A phenylalanine on a β-strand of the Fe-S cluster assembly protein HesB, from Intrasporangium sp., lies at the heart of the site considered here. The starting nanobody both packs against it and hydrogen-bonds to its backbone. The structures and binding effects that follow may be plausible, but all are computed and none is measured.

Target sequence: MLTLTEKAQAAVQGLTKDVEQPSAGLRIASEQDQLAVSVVTQPQPSDVVVDAGDARVYIAQDTAAVLDDQILDAAQTPEGVGFTLRTTV

Starting nanobody: QVQLVESGGGLAQAGGSLRLSCAASGRTSDDYTMAWFRQPPGKEREFVAAGSWSSGLFYYADSVKGRFTISRDNAKNTVYLQMNSLKPEDTAVYYCAATLGYLYLQEKGYDYWGQGTQVTVSS

The two are predicted to dock like this:
Amino acid sequence: MLTLTEKAQAAVQGLTKDVEQPSAGLRIASEQDQLAVSVVTQPQPSDVVVDAGDARVYIAQDTAAVLDDQILDAAQTPEGVGFTLRTTV
Amino acid sequence: QVQLVESGGGLAQAGGSLRLSCAASGRTSDDYTMAWFRQPPGKEREFVAAGSWSSGLFYYADSVKGRFTISRDNAKNTVYLQMNSLKPEDTAVYYCAATLGYLYLQEKGYDYWGQGTQVTVSS
Repeated sequence: MLTLTEKAQAAVQGLTKDVEQPSAGLRIASEQDQLAVSVVTQPQPSDVVVDAGDARVYIAQDTAAVLDDQILDAAQTPEGVGFTLRTTV
Repeated sequence: QVQLVESGGGLAQAGGSLRLSCAASGRTSDDYTMAWFRQPPGKEREFVAAGSWSSGLFYYADSVKGRFTISRDNAKNTVYLQMNSLKPEDTAVYYCAATLGYLYLQEKGYDYWGQGTQVTVSS
């Protein structure tokens, strides 16, 4: 299962805090060798749900296996937030 | 240390396509995140798309998702923005940007910038 660092949890909460829908979260889906990330108002019906504290992360069903050994990390600056993925070792 | 040069801008019709190129030179590596931003006439510069080939993460602004695709050549020194189904609201100066490591959604996360290329979409 994908894991989030504490910084990534805070970053996802920050990206979704002003979205009025309570199911808003970060969605990750694979398309043509890209792990496409977006903010969505709700999950798709078959999405895998990953909760870490108050952060909501949704993974497209066909993408979940690719993320099983991955860590979503984030860096925060005064000007914004950045994301990266890394593998558990 | 990294220099970025955009090309491929020009005039397009609504519904048409353009492909922008961003040539990177200097001290580059696979760890760089590459992004496209644009500045429409009279508006602030806004995020378009970014990709990190080392992590596999890609992010597209909602306004371009499904129409624009960021990609990279085999030599890993040119990044492209394929723009399909163009709309007049896509008219802007397009900028290529780069930073090390993280994929940032805001322009201040990016250290290196090109000079921009004009895209004009007529109705």

Numbering runs sequentially along each chain and follows no antibody scheme. The binder's CDR3 lies along the target strand bearing that phenylalanine, Phe83, while CDR2 pairs with the backbone of target Leu35 and Val37 and reaches across to Leu85. Each variant is built on the best design so far, called the reference, and compared with it.

The first variant combines L57F and Y59L in CDR2 and is predicted to bind far more weakly than the starting design. In that design, binder Leu57 rests against target Phe83, Thr84 and Leu85, and binder Tyr59 against target Val37 and Ser38. The variant cannot be placed reliably on the target, and the loss cannot be assigned to either substitution alone.

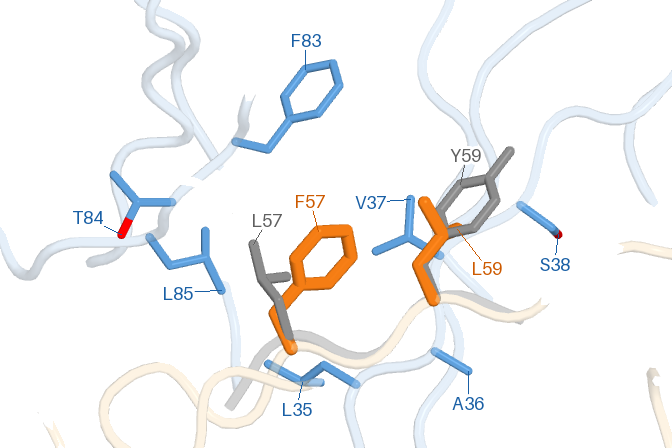
L57F and Y59L are overlaid on the reference pose near target Val37, Ser38 and Phe83 to Leu85, with old side chains gray, new ones orange and target residues blue. Here and below, any dashes link polar atoms that lie close in one sampled model; some don't hold up in repeat predictions, and the text doesn't count them.

With G109A in CDR3, the nanobody is expected to bind more readily. Binder Gly109 has no persistent contact with the target, whereas alanine grazes target Glu79, and binder Tyr104 gains packing against target Gly80. The methyl group may act mainly by steadying the loop, since alanine allows fewer backbone conformations than glycine. This variant becomes the reference.

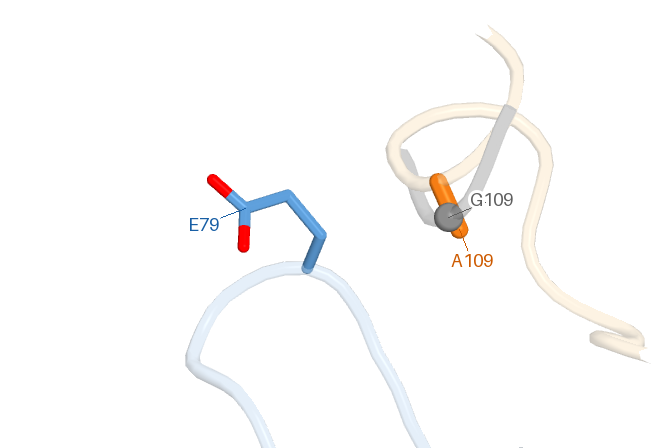
G109A is shown beside target Glu79.

Benchmarked against the new reference, the S55M variant ranks far lower for predicted binding. Ser55 of CDR2 sits against target Leu85, and with methionine there no dependable bound arrangement emerges. A leucine neighbour might seem to invite a hydrophobic partner, but there is probably too little room for so long a side chain.

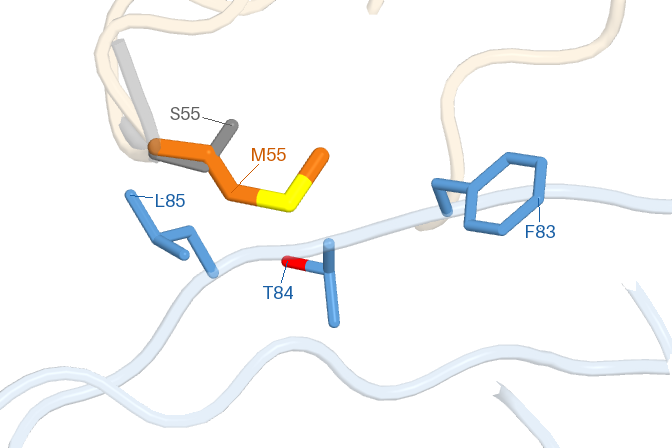
S55M is overlaid on the reference pose beside target Phe83, Thr84 and Leu85.

The substitution Y59E loosens the binder's modelled hold. Glutamate still meets target Val37 but gives up the tyrosine's contact with Ser38, and new packing of binder Ser55 against target Thr84 does not compensate. A carboxylate is costly to strip of water and is likely a poorer neighbour for valine than an aromatic ring.

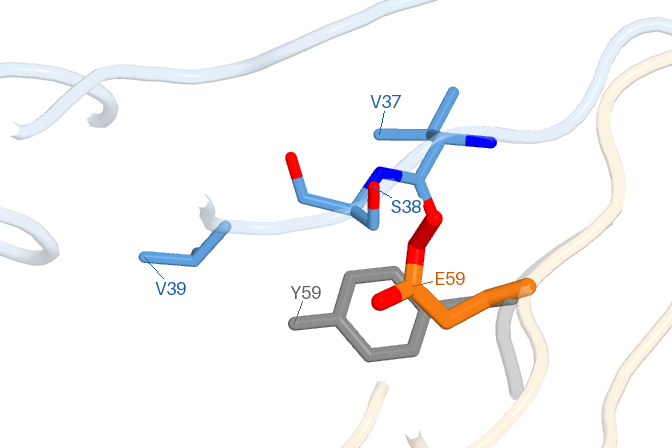
Y59E is shown with target Val37, Ser38 and Val39.

Set against the reference, the L57Y variant is predicted to bind far more weakly. Leucine's fit against target Phe83, Thr84 and Leu85 gives way to a complex of uncertain geometry. As with the earlier variant containing phenylalanine here, the result suggests that a large, rigid ring does not suit this space.

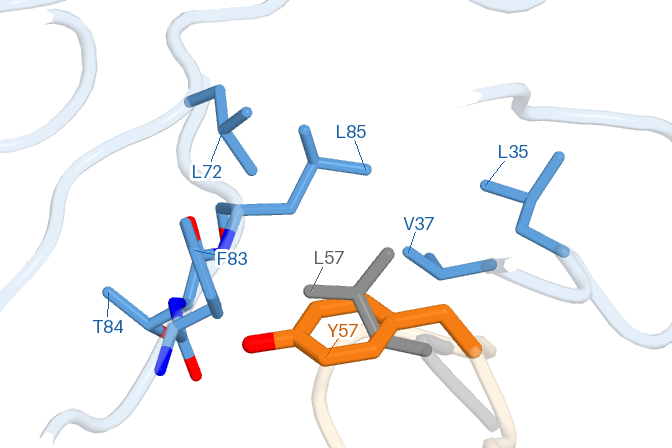
L57Y is overlaid on the reference pose among target Leu35, Val37, Leu72 and Phe83 to Leu85.

Carrying L103N in CDR3, the nanobody is expected to bind much less readily. Binder Leu103 makes a main-chain hydrogen bond with target Phe83. Asparagine could in principle do the same, yet the variant finds no reliable placement. That contact alone does not explain the loss; perhaps the polar side chain disturbs the loop conformation that presents the backbone.

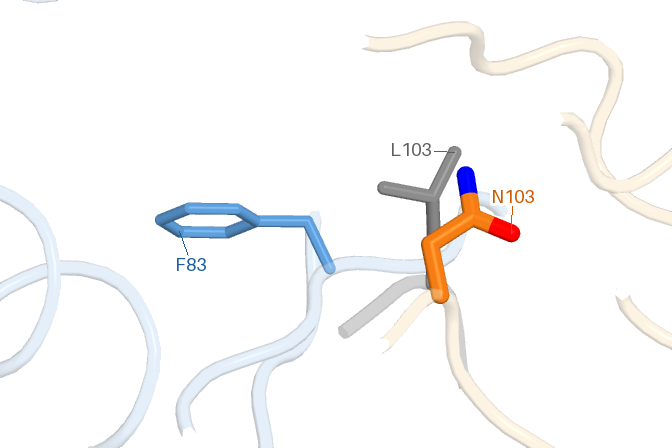
L103N is shown beside target Phe83.

The S55R variant ranks far below the reference in computed binding. Arginine trades the serine's packing against target Leu85 for a hydrogen bond to Thr84, while Tyr60 in the binder's framework loses its hydrogen bond to target Gln34 and settles against Ala36. Taken with the methionine result, this suggests that a long side chain is hard to accommodate even when it finds a polar partner.

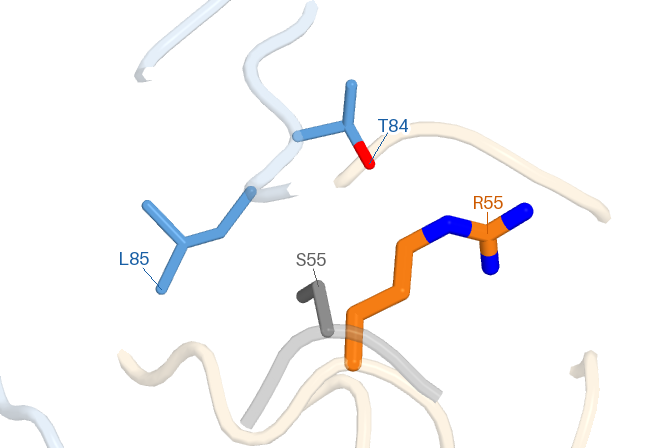
S55R is shown with target Thr84 and Leu85.

The CDR2 substitution F58T leaves the predicted hold about as it was. Like phenylalanine, threonine lies against target Gln34 and pairs through its main chain with Leu35 and Val37. It adds a hydrogen bond to the backbone of target Leu35, while binder Tyr60 and Ile70 lose theirs to target Gln34. The ring appears dispensable as long as the backbone pairing survives. The reference is unchanged.

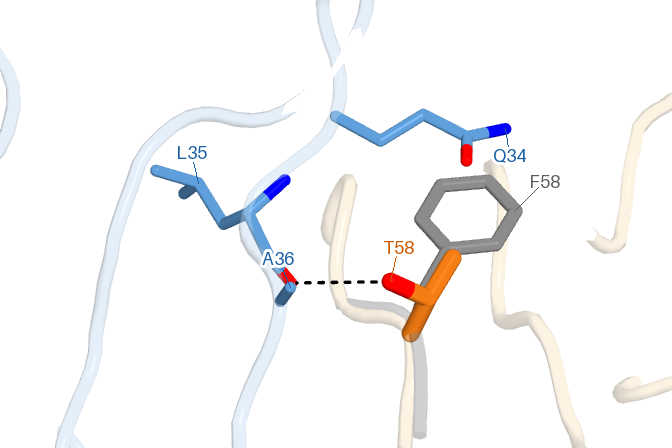
F58T is shown with target Gln34, Leu35 and Ala36.

Compared with the reference, a variant pairing Y102L with L103N in CDR3 is predicted to bind far more weakly. Binder Tyr102 ordinarily spreads over target Ala74, Ala75, Gly82, Phe83 and Thr84, but the variant's position is too uncertain for its contacts to be read. L103N has this effect by itself, so little can be concluded about Y102L.

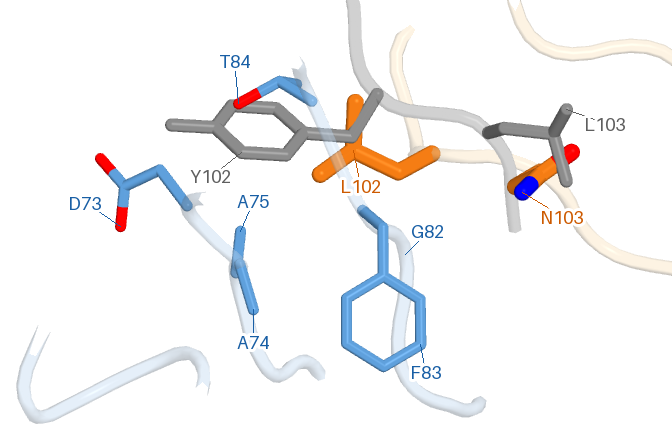
Y102L and L103N are shown with target Asp73 to Ala75 and Gly82 to Thr84.

With Y59L in CDR2 and L105I in CDR3, the nanobody is expected to bind less readily. Binder Leu59 keeps contact with target Val37 but not Ser38, and isoleucine loses the light touch that binder Leu105 has on target Val81 in the reference. Both positions stay hydrophobic yet cover less of the target, and either could account for the decline.

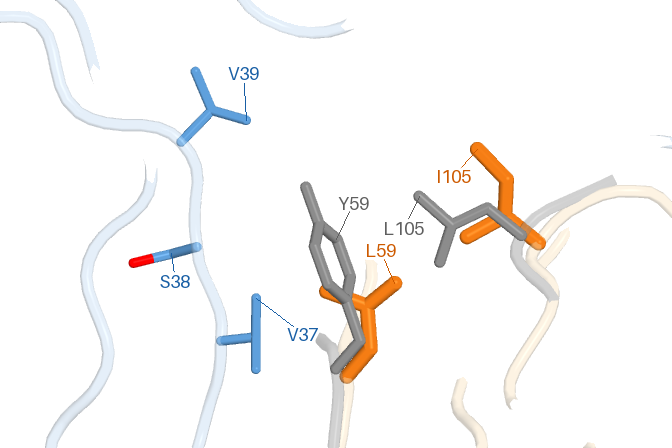
Y59L and L105I are shown with target Val37, Ser38 and Val39.

Benchmarked against the reference, the variant with Y59N and Y102L ranks lower for predicted binding. Binder Asn59 touches target Val37 and hydrogen-bonds to its backbone but leaves Ser38, while binder Leu102 retains the tyrosine's contacts except that with target Ala74. Elsewhere, binder Thr69 gains packing and a hydrogen bond with target Gln32, and binder Gly56 loses its main-chain bond to target Leu35. The new polar contacts apparently fail to repay these losses, though the two substitutions cannot be judged separately.

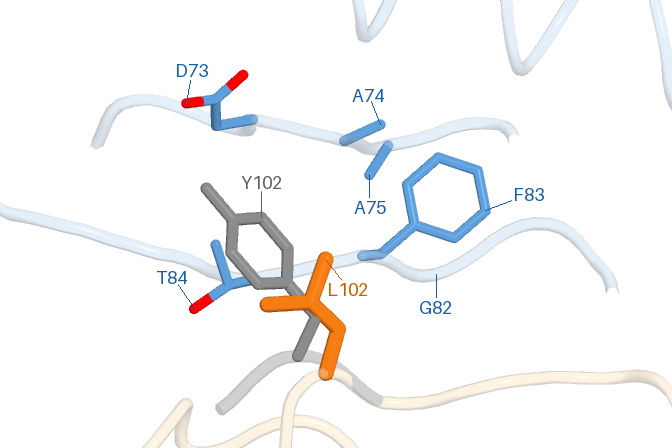
Y102L is shown with target Asp73 to Ala75 and Gly82 to Thr84.

The effect of L57V on the modelled hold is a sharp loosening. Valine still reaches target Leu85 but no longer meets Phe83 or Thr84. Hydrophobicity alone seems insufficient here: the shorter, β-branched side chain appears to fall short in a space that the aromatic rings may overfill.

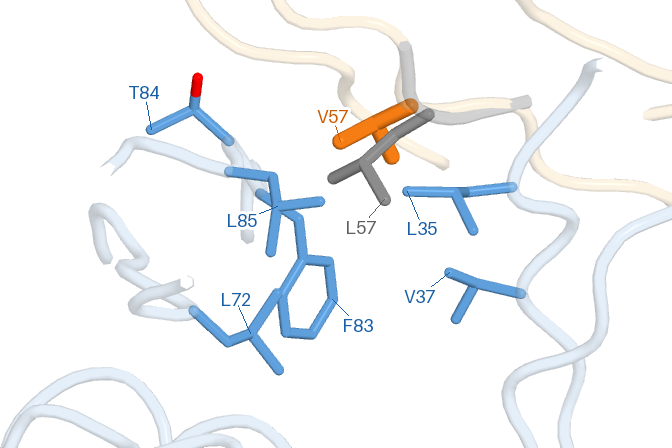
L57V is shown among target Leu35, Val37, Leu72 and Phe83 to Leu85.

A variant combining F58A in CDR2 with Y104W in CDR3 is predicted to bind more tightly than the reference. Binder Tyr104 covers target Gly80, Val81 and Gly82, and tryptophan extends that cover to Ala75 and Thr77. Glycines leave the backbone exposed, which plausibly suits a broad, flat indole. Binder Ala58 preserves the packing against target Gln34 and the pairing with Leu35 and Val37.

Neighbouring contacts also shift. Binder Tyr59 leaves target Ser38 and gains the hydrophobic Leu15 and Leu26, and binder Trp53 meets target Gln34, which loses its hydrogen bonds to binder Tyr60 and Ile70. The gain could come from either substitution or both, and both pass into the new reference.

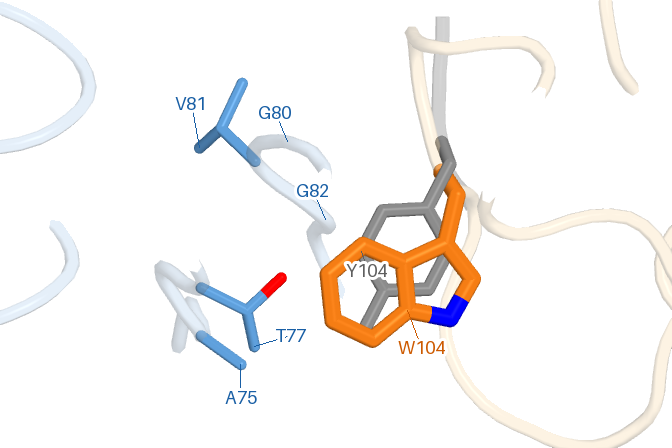
Y104W is shown with target Ala75, Thr77 and Gly80 to Gly82.

Given Y59L alone, this nanobody is expected to bind much less readily. Where binder Tyr59 spans target Leu15, Leu26 and Val37, leucine reaches only Val37. The ring's length and breadth seem to matter, consistent with the decline of every earlier variant that replaces it.

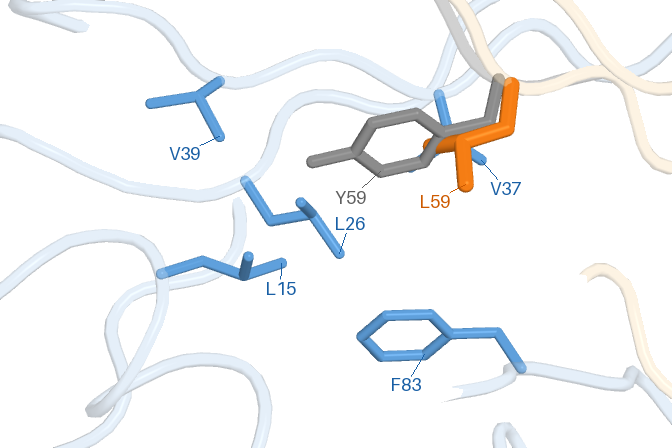
Y59L is shown among target Leu15, Leu26, Val37, Val39 and Phe83.

The L105I variant ranks below the reference in computed binding. Binder Leu105 now nestles against target Leu15 and Val81 and makes a main-chain hydrogen bond with Val81. Isoleucine merely brushes these residues and lacks the bond; binder Tyr59 also parts from target Leu26, and binder Lys65 loses its packing against target Ser38. Since the two side chains are isomers, branching next to the backbone is the likely difficulty.

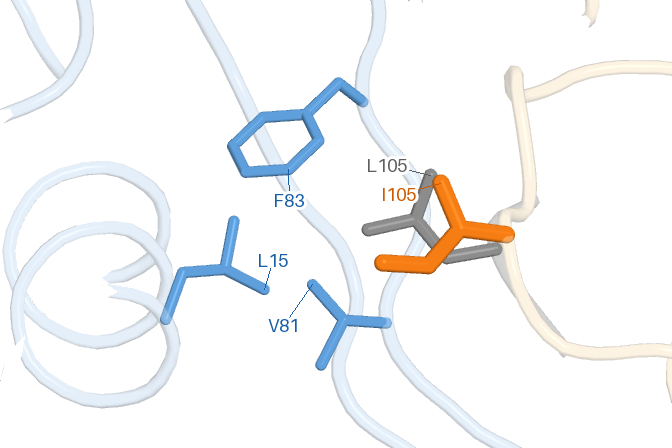
L105I is shown with target Leu15, Val81 and Phe83.

Together, the CDR2 substitutions S55A and Y59K make the predicted hold far looser. In the reference, binder Ser55 meets target Leu85 and binder Tyr59 meets target Leu15, Leu26 and Val37, but the variant yields no trustworthy complex. A lysine charge against that nonpolar patch is a plausible cause, although a contribution from alanine cannot be excluded.

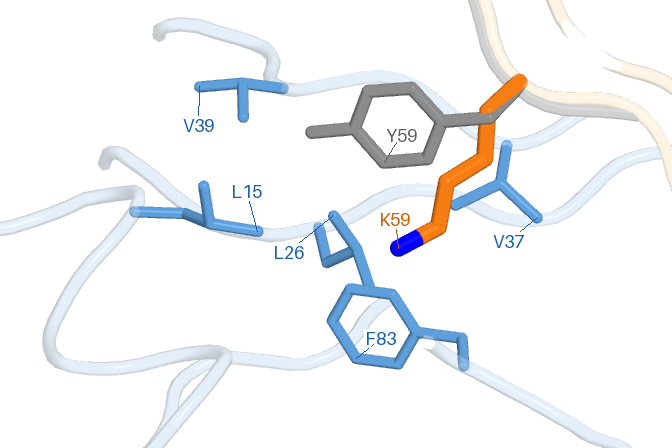
Y59K is overlaid on the reference pose among target Leu15, Leu26, Val37, Val39 and Phe83.

Relative to the reference, the L57T variant is predicted to bind far more weakly. Binder Leu57 lies against target Phe83, Thr84 and Leu85, with its backbone hydrogen-bonded to target Gln34, whereas the threonine variant has no well-defined placement. Threonine shares valine's short, branched shape and adds a hydroxyl, probably compounding poor reach with unwelcome polarity.

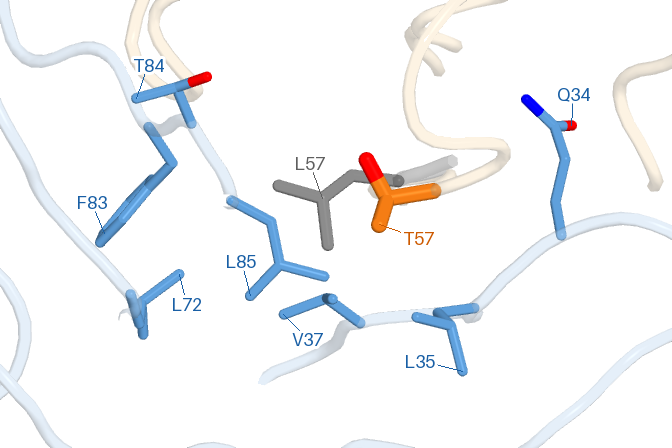
L57T is overlaid on the reference pose near target Gln34, Leu35 and Phe83 to Leu85.

The best design overall carries G109A, F58A and Y104W. It ranks far above the starting nanobody for predicted binding, and its interface is modelled with confidence.

Final sequence: QVQLVESGGGLAQAGGSLRLSCAASGRTSDDYTMAWFRQPPGKEREFVAAGSWSSGLAYYADSVKGRFTISRDNAKNTVYLQMNSLKPEDTAVYYCAATLGYLWLQEKAYDYWGQGTQVTVSS

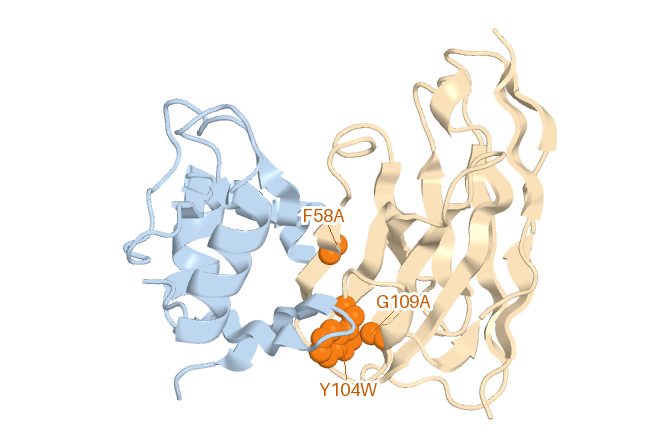
The final complex is shown with the target pale blue, the binder pale orange and the side chains of binder Ala58, Trp104 and Ala109 as orange spheres.

The predictions favor a binder that pairs its backbone with two stretches of this target. Binder Gly56, Ala58 and Tyr60 engage the stretch from target Leu35 to Val37, and binder Leu103 and Leu105 engage target Phe83 and Val81. Around that pairing they favor closely fitted, largely nonpolar side chains: leucine at binder position 57 against target Phe83 to Leu85, tyrosine at 59 over target Leu15, Leu26 and Val37, and leucine at 103 and 105. Serine is the best supported choice at 55 and alanine is preferred to glycine at 109. Binder Tyr102 covers a broad patch, though it is never replaced on its own. Position 58 can do without a ring, and alanine there together with tryptophan at 104, spread over the target's glycine-rich segment, improves predicted binding.

The same predictions argue against long side chains at binder position 55, aromatic or short β-branched ones at 57, smaller or charged ones at 59, asparagine at 103 and isoleucine at 105. On this surface, an added hydrogen bond does not appear to make up for lost packing.